Side-chain changes in a nanobody modelled against RsfS

A loop phenylalanine, flanked by proline and tyrosine, marked the site studied on ribosomal silencing factor RsfS from an Acholeplasmataceae bacterium. Nearby strands presented both hydrophobic and charged side chains. All structures were computed, and every statement about binding was a prediction from a modelled interface, not a measurement.

Target sequence: MEILKDVIKSLYDAKVEDIKIYDTAKITPFYDLVVNATANNSRQLSATVQKLRKLSEEKGYYLKGIEGLSGGYWALIDMREVLVNIFLTEEREKYNLDKLWKDLPQINPETYL

Starting nanobody: EVQLLESGGGLVQPGGSLRLSCAASGFTFGIDMMSWVRQAPGKGPEWVSGILTSSPLTYYAASVKGRFTISRDNSKNTLYLQMNSLRAEDTAVYYCARQPFLDFDLDKIPRGQGTLVTVSS

A model of the two together, with the target as the first chain:
Amino acid sequence: MEILKDVIKSLYDAKVEDIKIYDTAKITPFYDLVVNATANNSRQLSATVQKLRKLSEEKGYYLKGIEGLSGGYWALIDMREVLVNIFLTEEREKYNLDKLWKDLPQINPETYL
Amino acid sequence: EVQLLESGGGLVQPGGSLRLSCAASGFTFGIDMMSWVRQAPGKGPEWVSGILTSSPLTYYAASVKGRFTISRDNSKNTLYLQMNSLRAEDTAVYYCARQPFLDFDLDKIPRGQGTLVTVSS
């Protein structure tokens, strides 16, 4: 999946941490793939979102929308084929989607390095 | 506490339209979703559509995409579902619900008492 590869490379380039890729097709009615990643601060979170926006523009990937960027704690980037969550550490632990999804199929992000 | 009250259901012929409303109080900001969930007689709950609470991002189940439109009016604290091209299989009690985004455990989601939509000739 070319968009997933490009997204994961962009996340590694932005130095965000703890990248997890979940196959959510059985538990969500509108997404097959969700990516969670951690930014160390609001500045890195915003920069990562902008990197994904630029990826969408350069490669012609659809960008449905971005949620939560102004808050700086949890940003959602909806690229239709993949949904990307960028969290600060505390917010990722608070919402804990990773625990909710611990038994879902996962894709190893290192596959795309 | 979230208070949810659905209205606008009724009897309609196939191909017809209805607009459902949900009066809601206790909205909070964050990445939460206001949703419509339906339950046909003898069936489990089915998520229909959702809209994020802080932006106009909307989501639809495949079974209704292109026929239903979710919207909200924040000045009135009201959620809407415009249902067009209705089919017999759309017959159900429709519930308004609030849920964390991406948490689809429908059995535990707090919801209103529902409004009945019957699509029959």

Numbering ran sequentially along each chain, without an antibody scheme. Each variant was built from and compared with the reference, the best design up to that point.

T53S+F101G changed binder Thr53 in CDR2, which had no steady contact, and Phe101 in CDR3, which lay against target Phe30, Leu76 and Leu83. Predicted binding was greatly diminished. No reliable pose emerged; in this background, removing the ring may have left a hydrophobic patch uncovered.

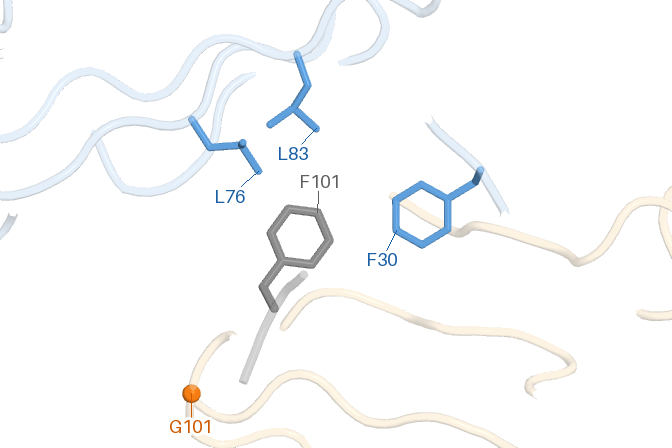
F101G overlaid on the earlier pose, with the old side chain gray, the new residue orange and target Phe30, Leu76 and Leu83 blue. These views use one predicted model apiece and draw its polar contacts as dashes; the text goes by what most predictions agree on, which may be fewer bonds.

I31E+S55E replaced binder Ile31 in CDR1, which touched target Glu67 and Trp74, and Ser55 in CDR2, which hydrogen-bonded to that glutamate. Next to the reference, the variant was predicted to bind worse. Its placement was uncertain, but repulsion between the new carboxylates and target Glu67 was plausible.

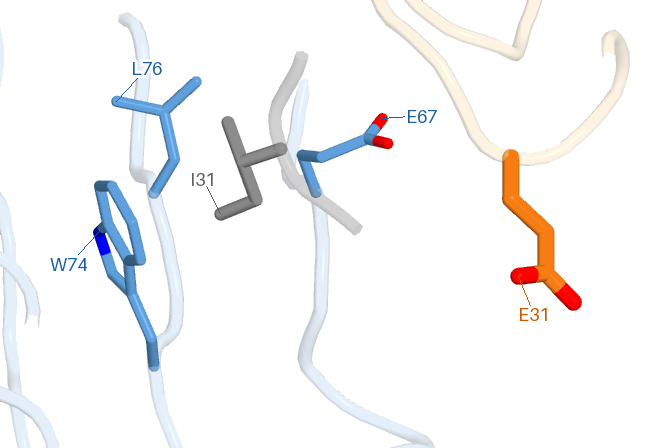
I31E overlaid on the earlier pose, with target Glu67, Trp74 and Leu76.

G30A+I31L altered CDR1 at Gly30, which lacked a steady partner, and Ile31, which rested on target Glu67 and Trp74. With both present, the binder's hold was expected to loosen. No dependable pose was available to explain this, although the added methyl or shifted branch might have disturbed the loop's fit.

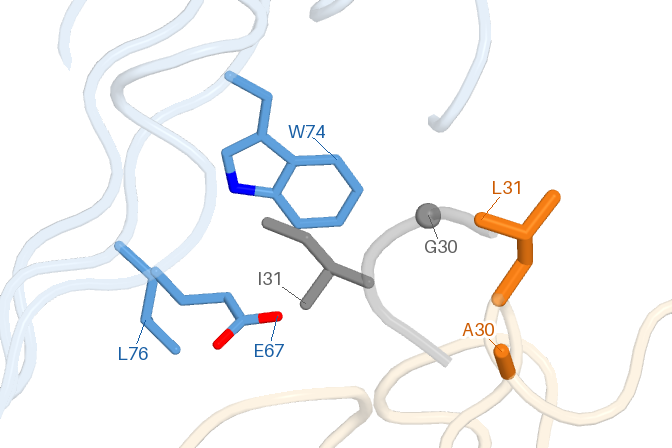
G30A+I31L overlaid on the earlier pose, with target Glu67, Trp74 and Leu76.

S55K+F104I exchanged binder Ser55, hydrogen-bonded to target Glu67, and CDR3 Phe104, which covered target Thr28, Pro29 and Phe30. The pair hurt predicted binding. The variant could not be placed confidently, so no lysine salt bridge was established; isoleucine may have matched the target loop less well than a flat ring.

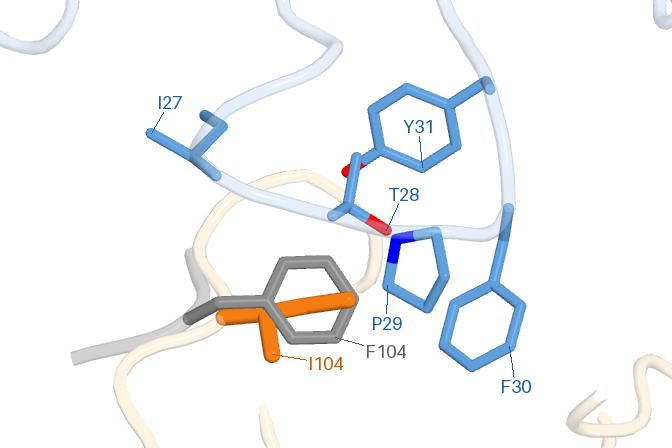
F104I beside the target loop from Ile27 to Tyr31.

P56T+P100L+D105N+K108N changed one CDR2 and three CDR3 residues, none in steady contact with the target. Checked in silico, it looked like an upgrade and became the reference. Binder Leu100 now packed against target Tyr95 and Leu97, while binder Ile31 traded target Glu67 for Tyr95. Added hydrophobic burial was a possible reason, though no change was isolated.

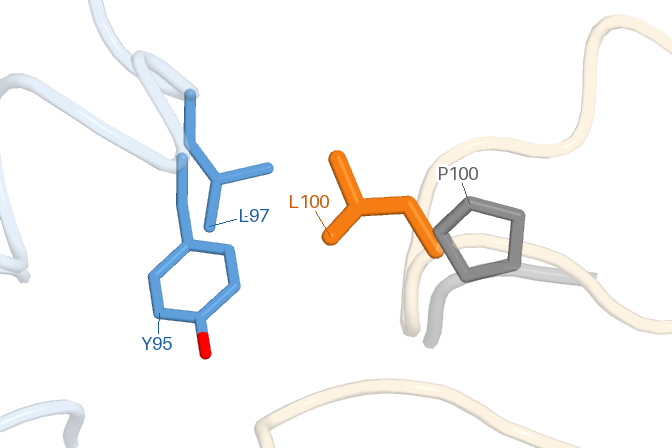
P100L with target Tyr95 and Leu97.

F101G+D103N removed the binder ring lying on target Phe30, Leu76 and Leu83 and neutralized CDR3 Asp103, which touched the target's Leu100. As a result, computed affinity decreased sharply. No credible pose was found, and an uncompensated loss of hydrophobic packing was again a possible cause.

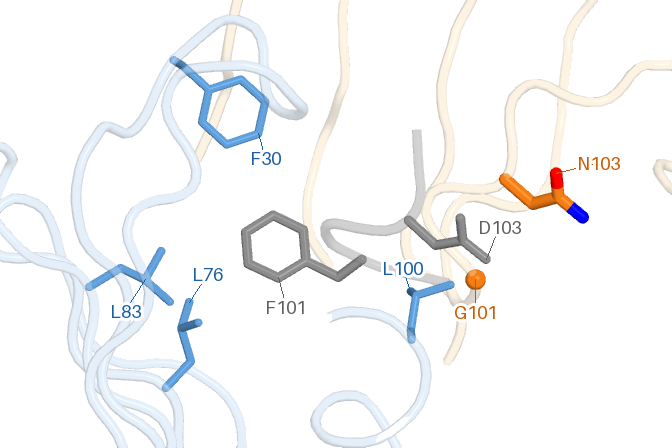
F101G+D103N overlaid on the earlier pose, with target Phe30, Leu76, Leu83 and Leu100.

M34L+T53S changed CDR1 Met34, which had no steady contact, and CDR2 Thr53, which grazed target Glu67. Predicted binding was enhanced, and both changes were kept. Neither position gained contacts, but binder Ile31 returned from target Tyr95 to Glu67, and binder Leu100 reached target Trp74. This suggested an indirect adjustment of the loops.

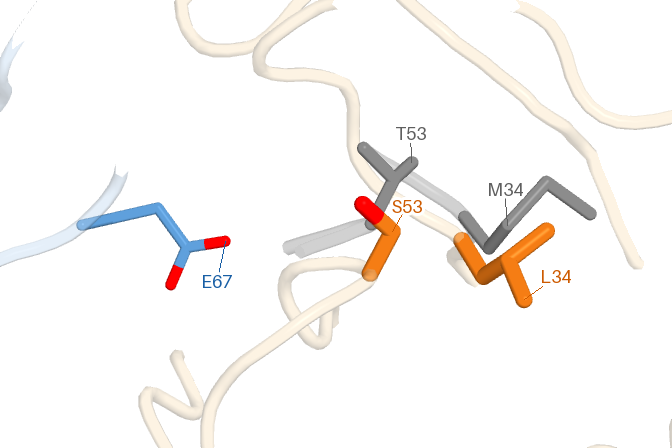
M34L+T53S with target Glu67.

F101G+I109L altered CDR3 at Phe101, then resting on target Leu76 and Leu83, and Ile109, which lacked a steady partner. The variant was predicted to bind far worse than the reference. Binder Gly101 only brushed target Leu97, and binder Leu102 took over the ring's contacts. That was apparently insufficient, perhaps because binder Ile31 and Leu100 lost their packing on target Glu67 and Trp74, respectively.

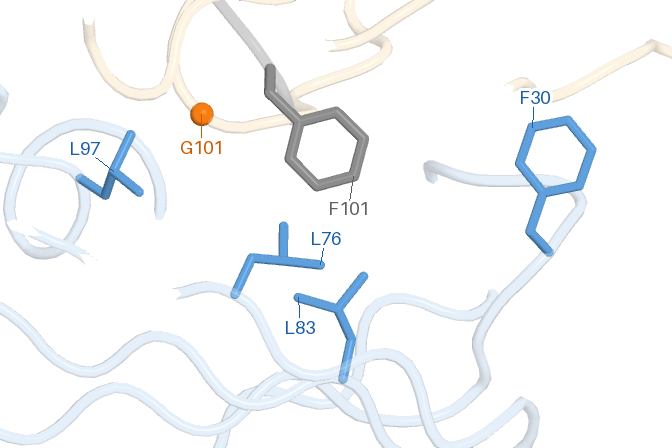
F101G with target Phe30, Leu76, Leu83 and Leu97.

Q99N+F101G shortened CDR3 Gln99, which had no steady contact, and removed the same ring from target Leu76 and Leu83. With both present, the modelled hold tightened, and this became the reference. Binder Gly101 made only glancing contacts, but binder Ile31 and Leu52 closed onto target Leu76, and binder Met33 met target Phe30. Since F101G had fared badly with other partners, Asn99 may have allowed this repacking, although it was never tested alone.

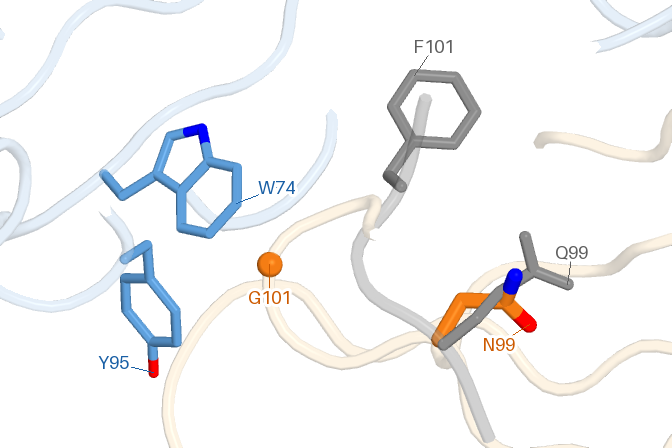
Q99N+F101G with target Tyr95 and Trp74, the earlier binder overlaid on the variant's pose.

F29H+G50Q replaced CDR1 Phe29, which had a backbone hydrogen bond with target Tyr95, and CDR2 Gly50, which scarcely reached target Phe30. The pair helped predicted binding and was carried forward. Binder His29 only skimmed target Lys94 and Tyr95, whereas binder Gln50 packed against target Phe30 and hydrogen-bonded to Tyr31. Binder Met33 shifted to target Trp74. Glutamine probably filled space beside the aromatic loop while finding a partner for its amide.

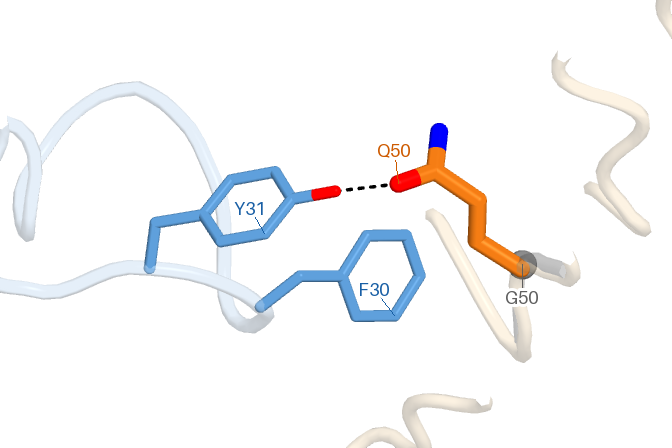
G50Q with target Phe30 and Tyr31.

L57Y+F104L changed CDR2 Leu57, which lay on target Lys64, Gly65 and Asp78, and CDR3 Phe104, which lay on target Thr28, Phe30 and Tyr31. In silico, it looked like a major downgrade. The pose was unresolved, so crowding by tyrosine and poorer loop coverage by leucine remained conjectures.

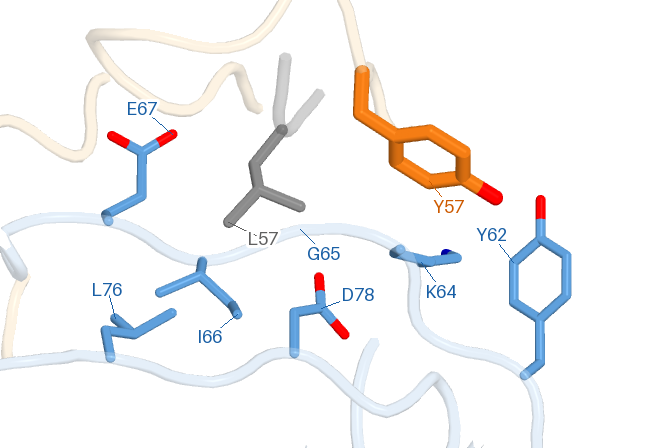
L57Y with target residues including Lys64, Gly65 and Asp78.

Q50G+S54G removed two CDR2 side chains: Gln50, which engaged target Phe30 and Tyr31, and Ser54, which hydrogen-bonded to target Glu67. As a result, predicted affinity fell steeply. Binder Gly50 hardly reached target Phe30, and binder Gly54 kept only the backbone bond to Glu67. Lost side-chain hydrogen bonds and packing were the likely cause.

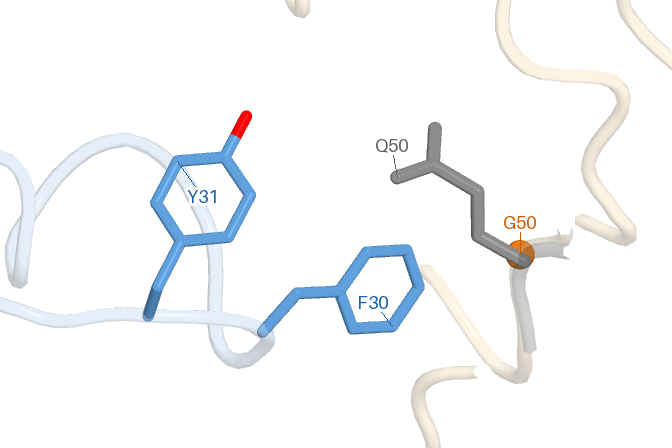
Q50G with target Phe30 and Tyr31.

Q50G+S53G+T56P+L100P restored three starting residues and removed the side chain of binder Ser53, which had a backbone hydrogen bond with target Glu67. Binder Gln50 had engaged target Phe30 and Tyr31, binder Thr56 had grazed target Lys64 and Gly65, and binder Leu100 had grazed target Tyr95. Modelled binding was greatly diminished. All four positions were left with faint contacts or none, suggesting cumulative losses, perhaps compounded by prolines reshaping the loops.

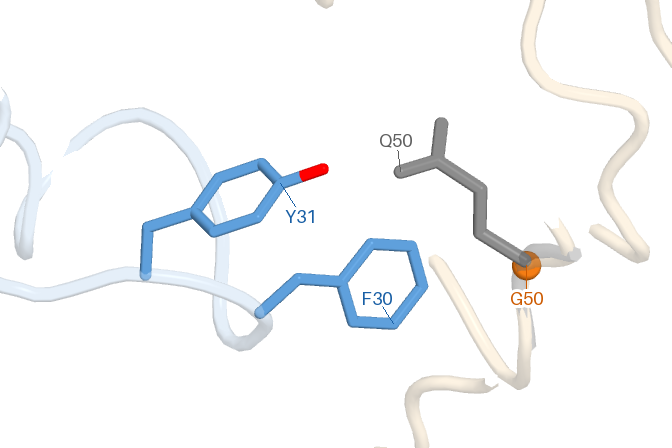
The Q50G change beside target Phe30 and Tyr31.

S53D+Y59E changed CDR2 at Ser53, backbone-bonded to target Glu67, and Tyr59, which touched target Phe30 and Tyr31 and hydrogen-bonded to Asp78. Next to the reference, the variant was predicted to bind worse. Binder Glu59 formed a salt bridge with target Lys64 but sat near target Asp78, and binder Asp53 lay near target Glu67. Repulsion probably outweighed the new attraction.

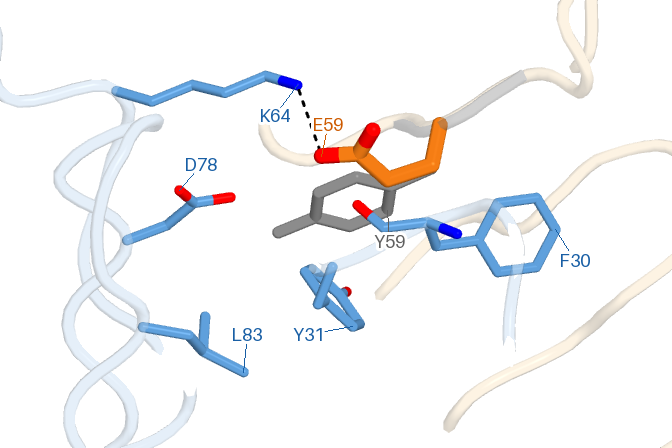
Y59E with target Phe30, Tyr31, Lys64, Asp78 and Leu83.

G30L+S54H enlarged binder Gly30, which had no steady contact, and binder Ser54, which bonded to target Glu67 through both backbone and side chain. With these present, the hold was expected to loosen greatly. Binder Leu30 found no partner, His54 retained only the backbone bond, and packing on target Pro29, Phe30 and Leu76 thinned. Histidine apparently could not stand in for the small hydroxyl.

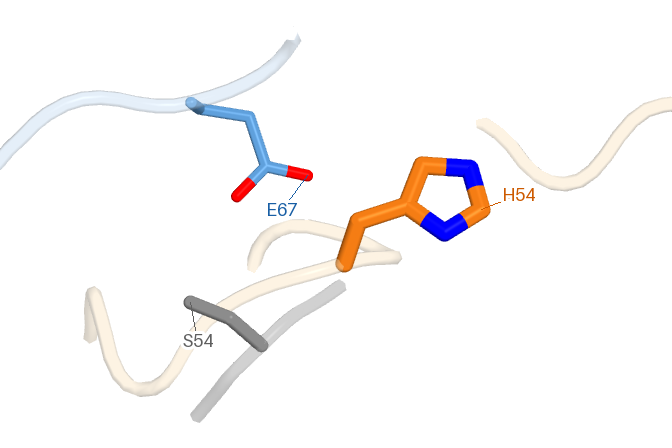
S54H with target Glu67.

Q50W+S54K replaced binder Gln50, the partner of target Phe30 and Tyr31, and binder Ser54, the partner of target Glu67. The pair hurt predicted binding severely. Tryptophan touched both target rings but lacked glutamine's hydrogen bond, while lysine merely brushed target Glu67 and Ser70. The binder's framework residues Trp47 and Ala61 lost target Pro29, suggesting that the added bulk disturbed the fit.

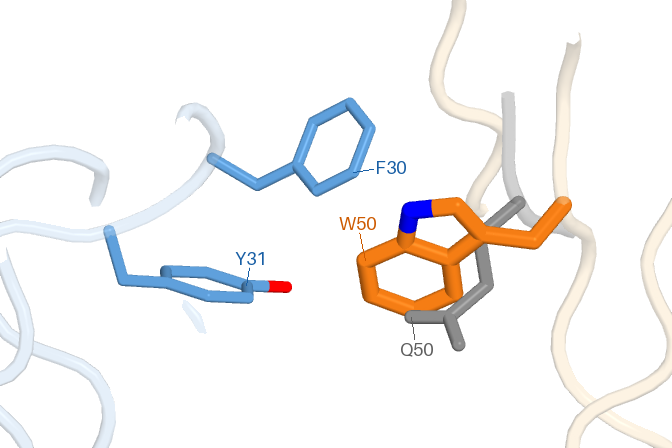
Q50W with target Phe30 and Tyr31.

I31Y+L57T changed binder Ile31, nestled against target Glu67, Gly68, Trp74 and Leu76, and binder Leu57, which spanned target Lys64, Gly65 and Asp78. Checked computationally, it appeared a large downgrade. Of those target contacts, tyrosine kept only Gly68 and Trp74, and threonine only Lys64. The original aliphatic shapes probably fitted the strands more closely.

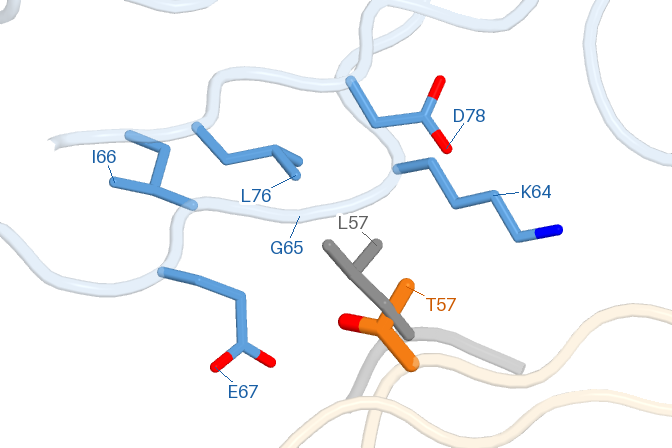
L57T with target residues including Lys64, Gly65 and Asp78.

Y59Q+F104H exchanged binder Tyr59, which contacted target Phe30, Tyr31 and Asp78, and binder Phe104, which contacted target Thr28, Phe30 and Tyr31. As a result, computed affinity dropped markedly. Glutamine still touched both target rings and hydrogen-bonded to Tyr31 and Asp78, but histidine only skimmed target Ile27. The extra hydrogen bonding seemingly could not repay the lost aromatic packing.

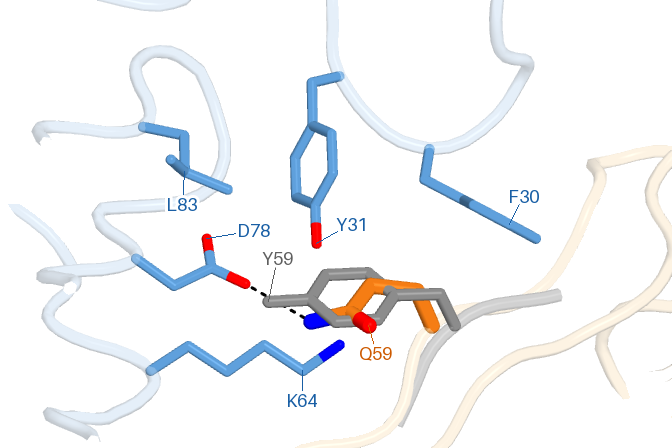
Y59Q with target Phe30, Tyr31, Lys64, Asp78 and Leu83.

S53D+S54F replaced two CDR2 serines that hydrogen-bonded to target Glu67, the first through the backbone alone. Predicted binding was diminished. Aspartate brought a like charge close to that glutamate, and phenylalanine hardly touched it, so repulsion and lost hydrogen bonds probably both contributed.

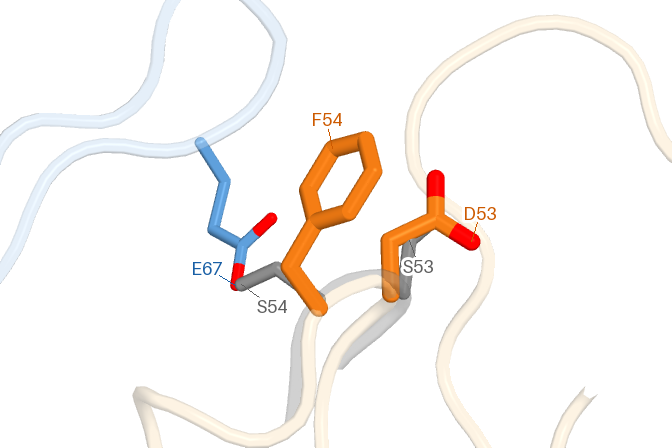
S53D+S54F with target Glu67.

The best design overall carried F29H+M34L+G50Q+T53S+P56T+Q99N+P100L+F101G+D105N+K108N. It was predicted to bind far better than the starting nanobody, and its interface was modelled with confidence.

Final sequence: EVQLLESGGGLVQPGGSLRLSCAASGFTHGIDMLSWVRQAPGKGPEWVSQILSSSTLTYYAASVKGRFTISRDNSKNTLYLQMNSLRAEDTAVYYCARNLGLDFNLDNIPRGQGTLVTVSS

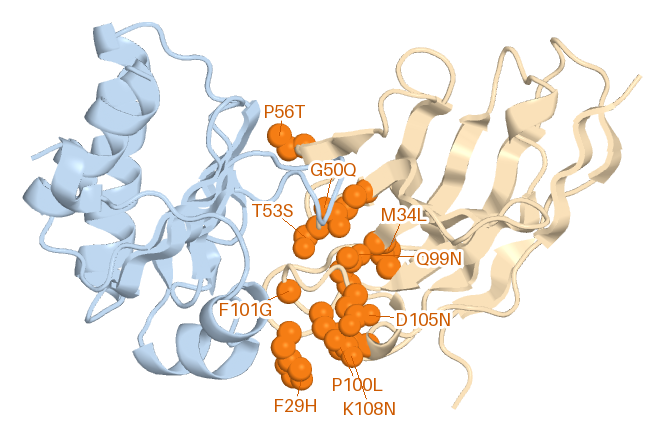
The whole final complex, with the target pale blue, the binder pale orange and side chains differing from the start as orange spheres.

The predictions favored a binder that surrounded the target's Thr28 to Tyr31 loop with aromatic side chains, supplied by Trp47, Tyr59 and Phe104. They also favored hydrogen bonds from binder Gln50 to target Tyr31 and from binder Tyr59 to target Asp78. The target strands were best matched by aliphatic residues at binder positions 31, 52 and 57, with small serines at 53 and 54 beside target Glu67. Binder Leu102 and Asp103 covered the target's helical Leu97, Leu100 and Trp101. Glycine at binder position 101 was favored only alongside Asn99.

Because changes always came in groups, these individual preferences remained inferences. On that basis, the predictions argued against acidic residues near target Glu67 or Asp78, against glycine or bulky replacements for binder Gln50 and Ser54, and against exchanging binder Ile31, Leu57, Tyr59 or Phe104 for the alternatives tried.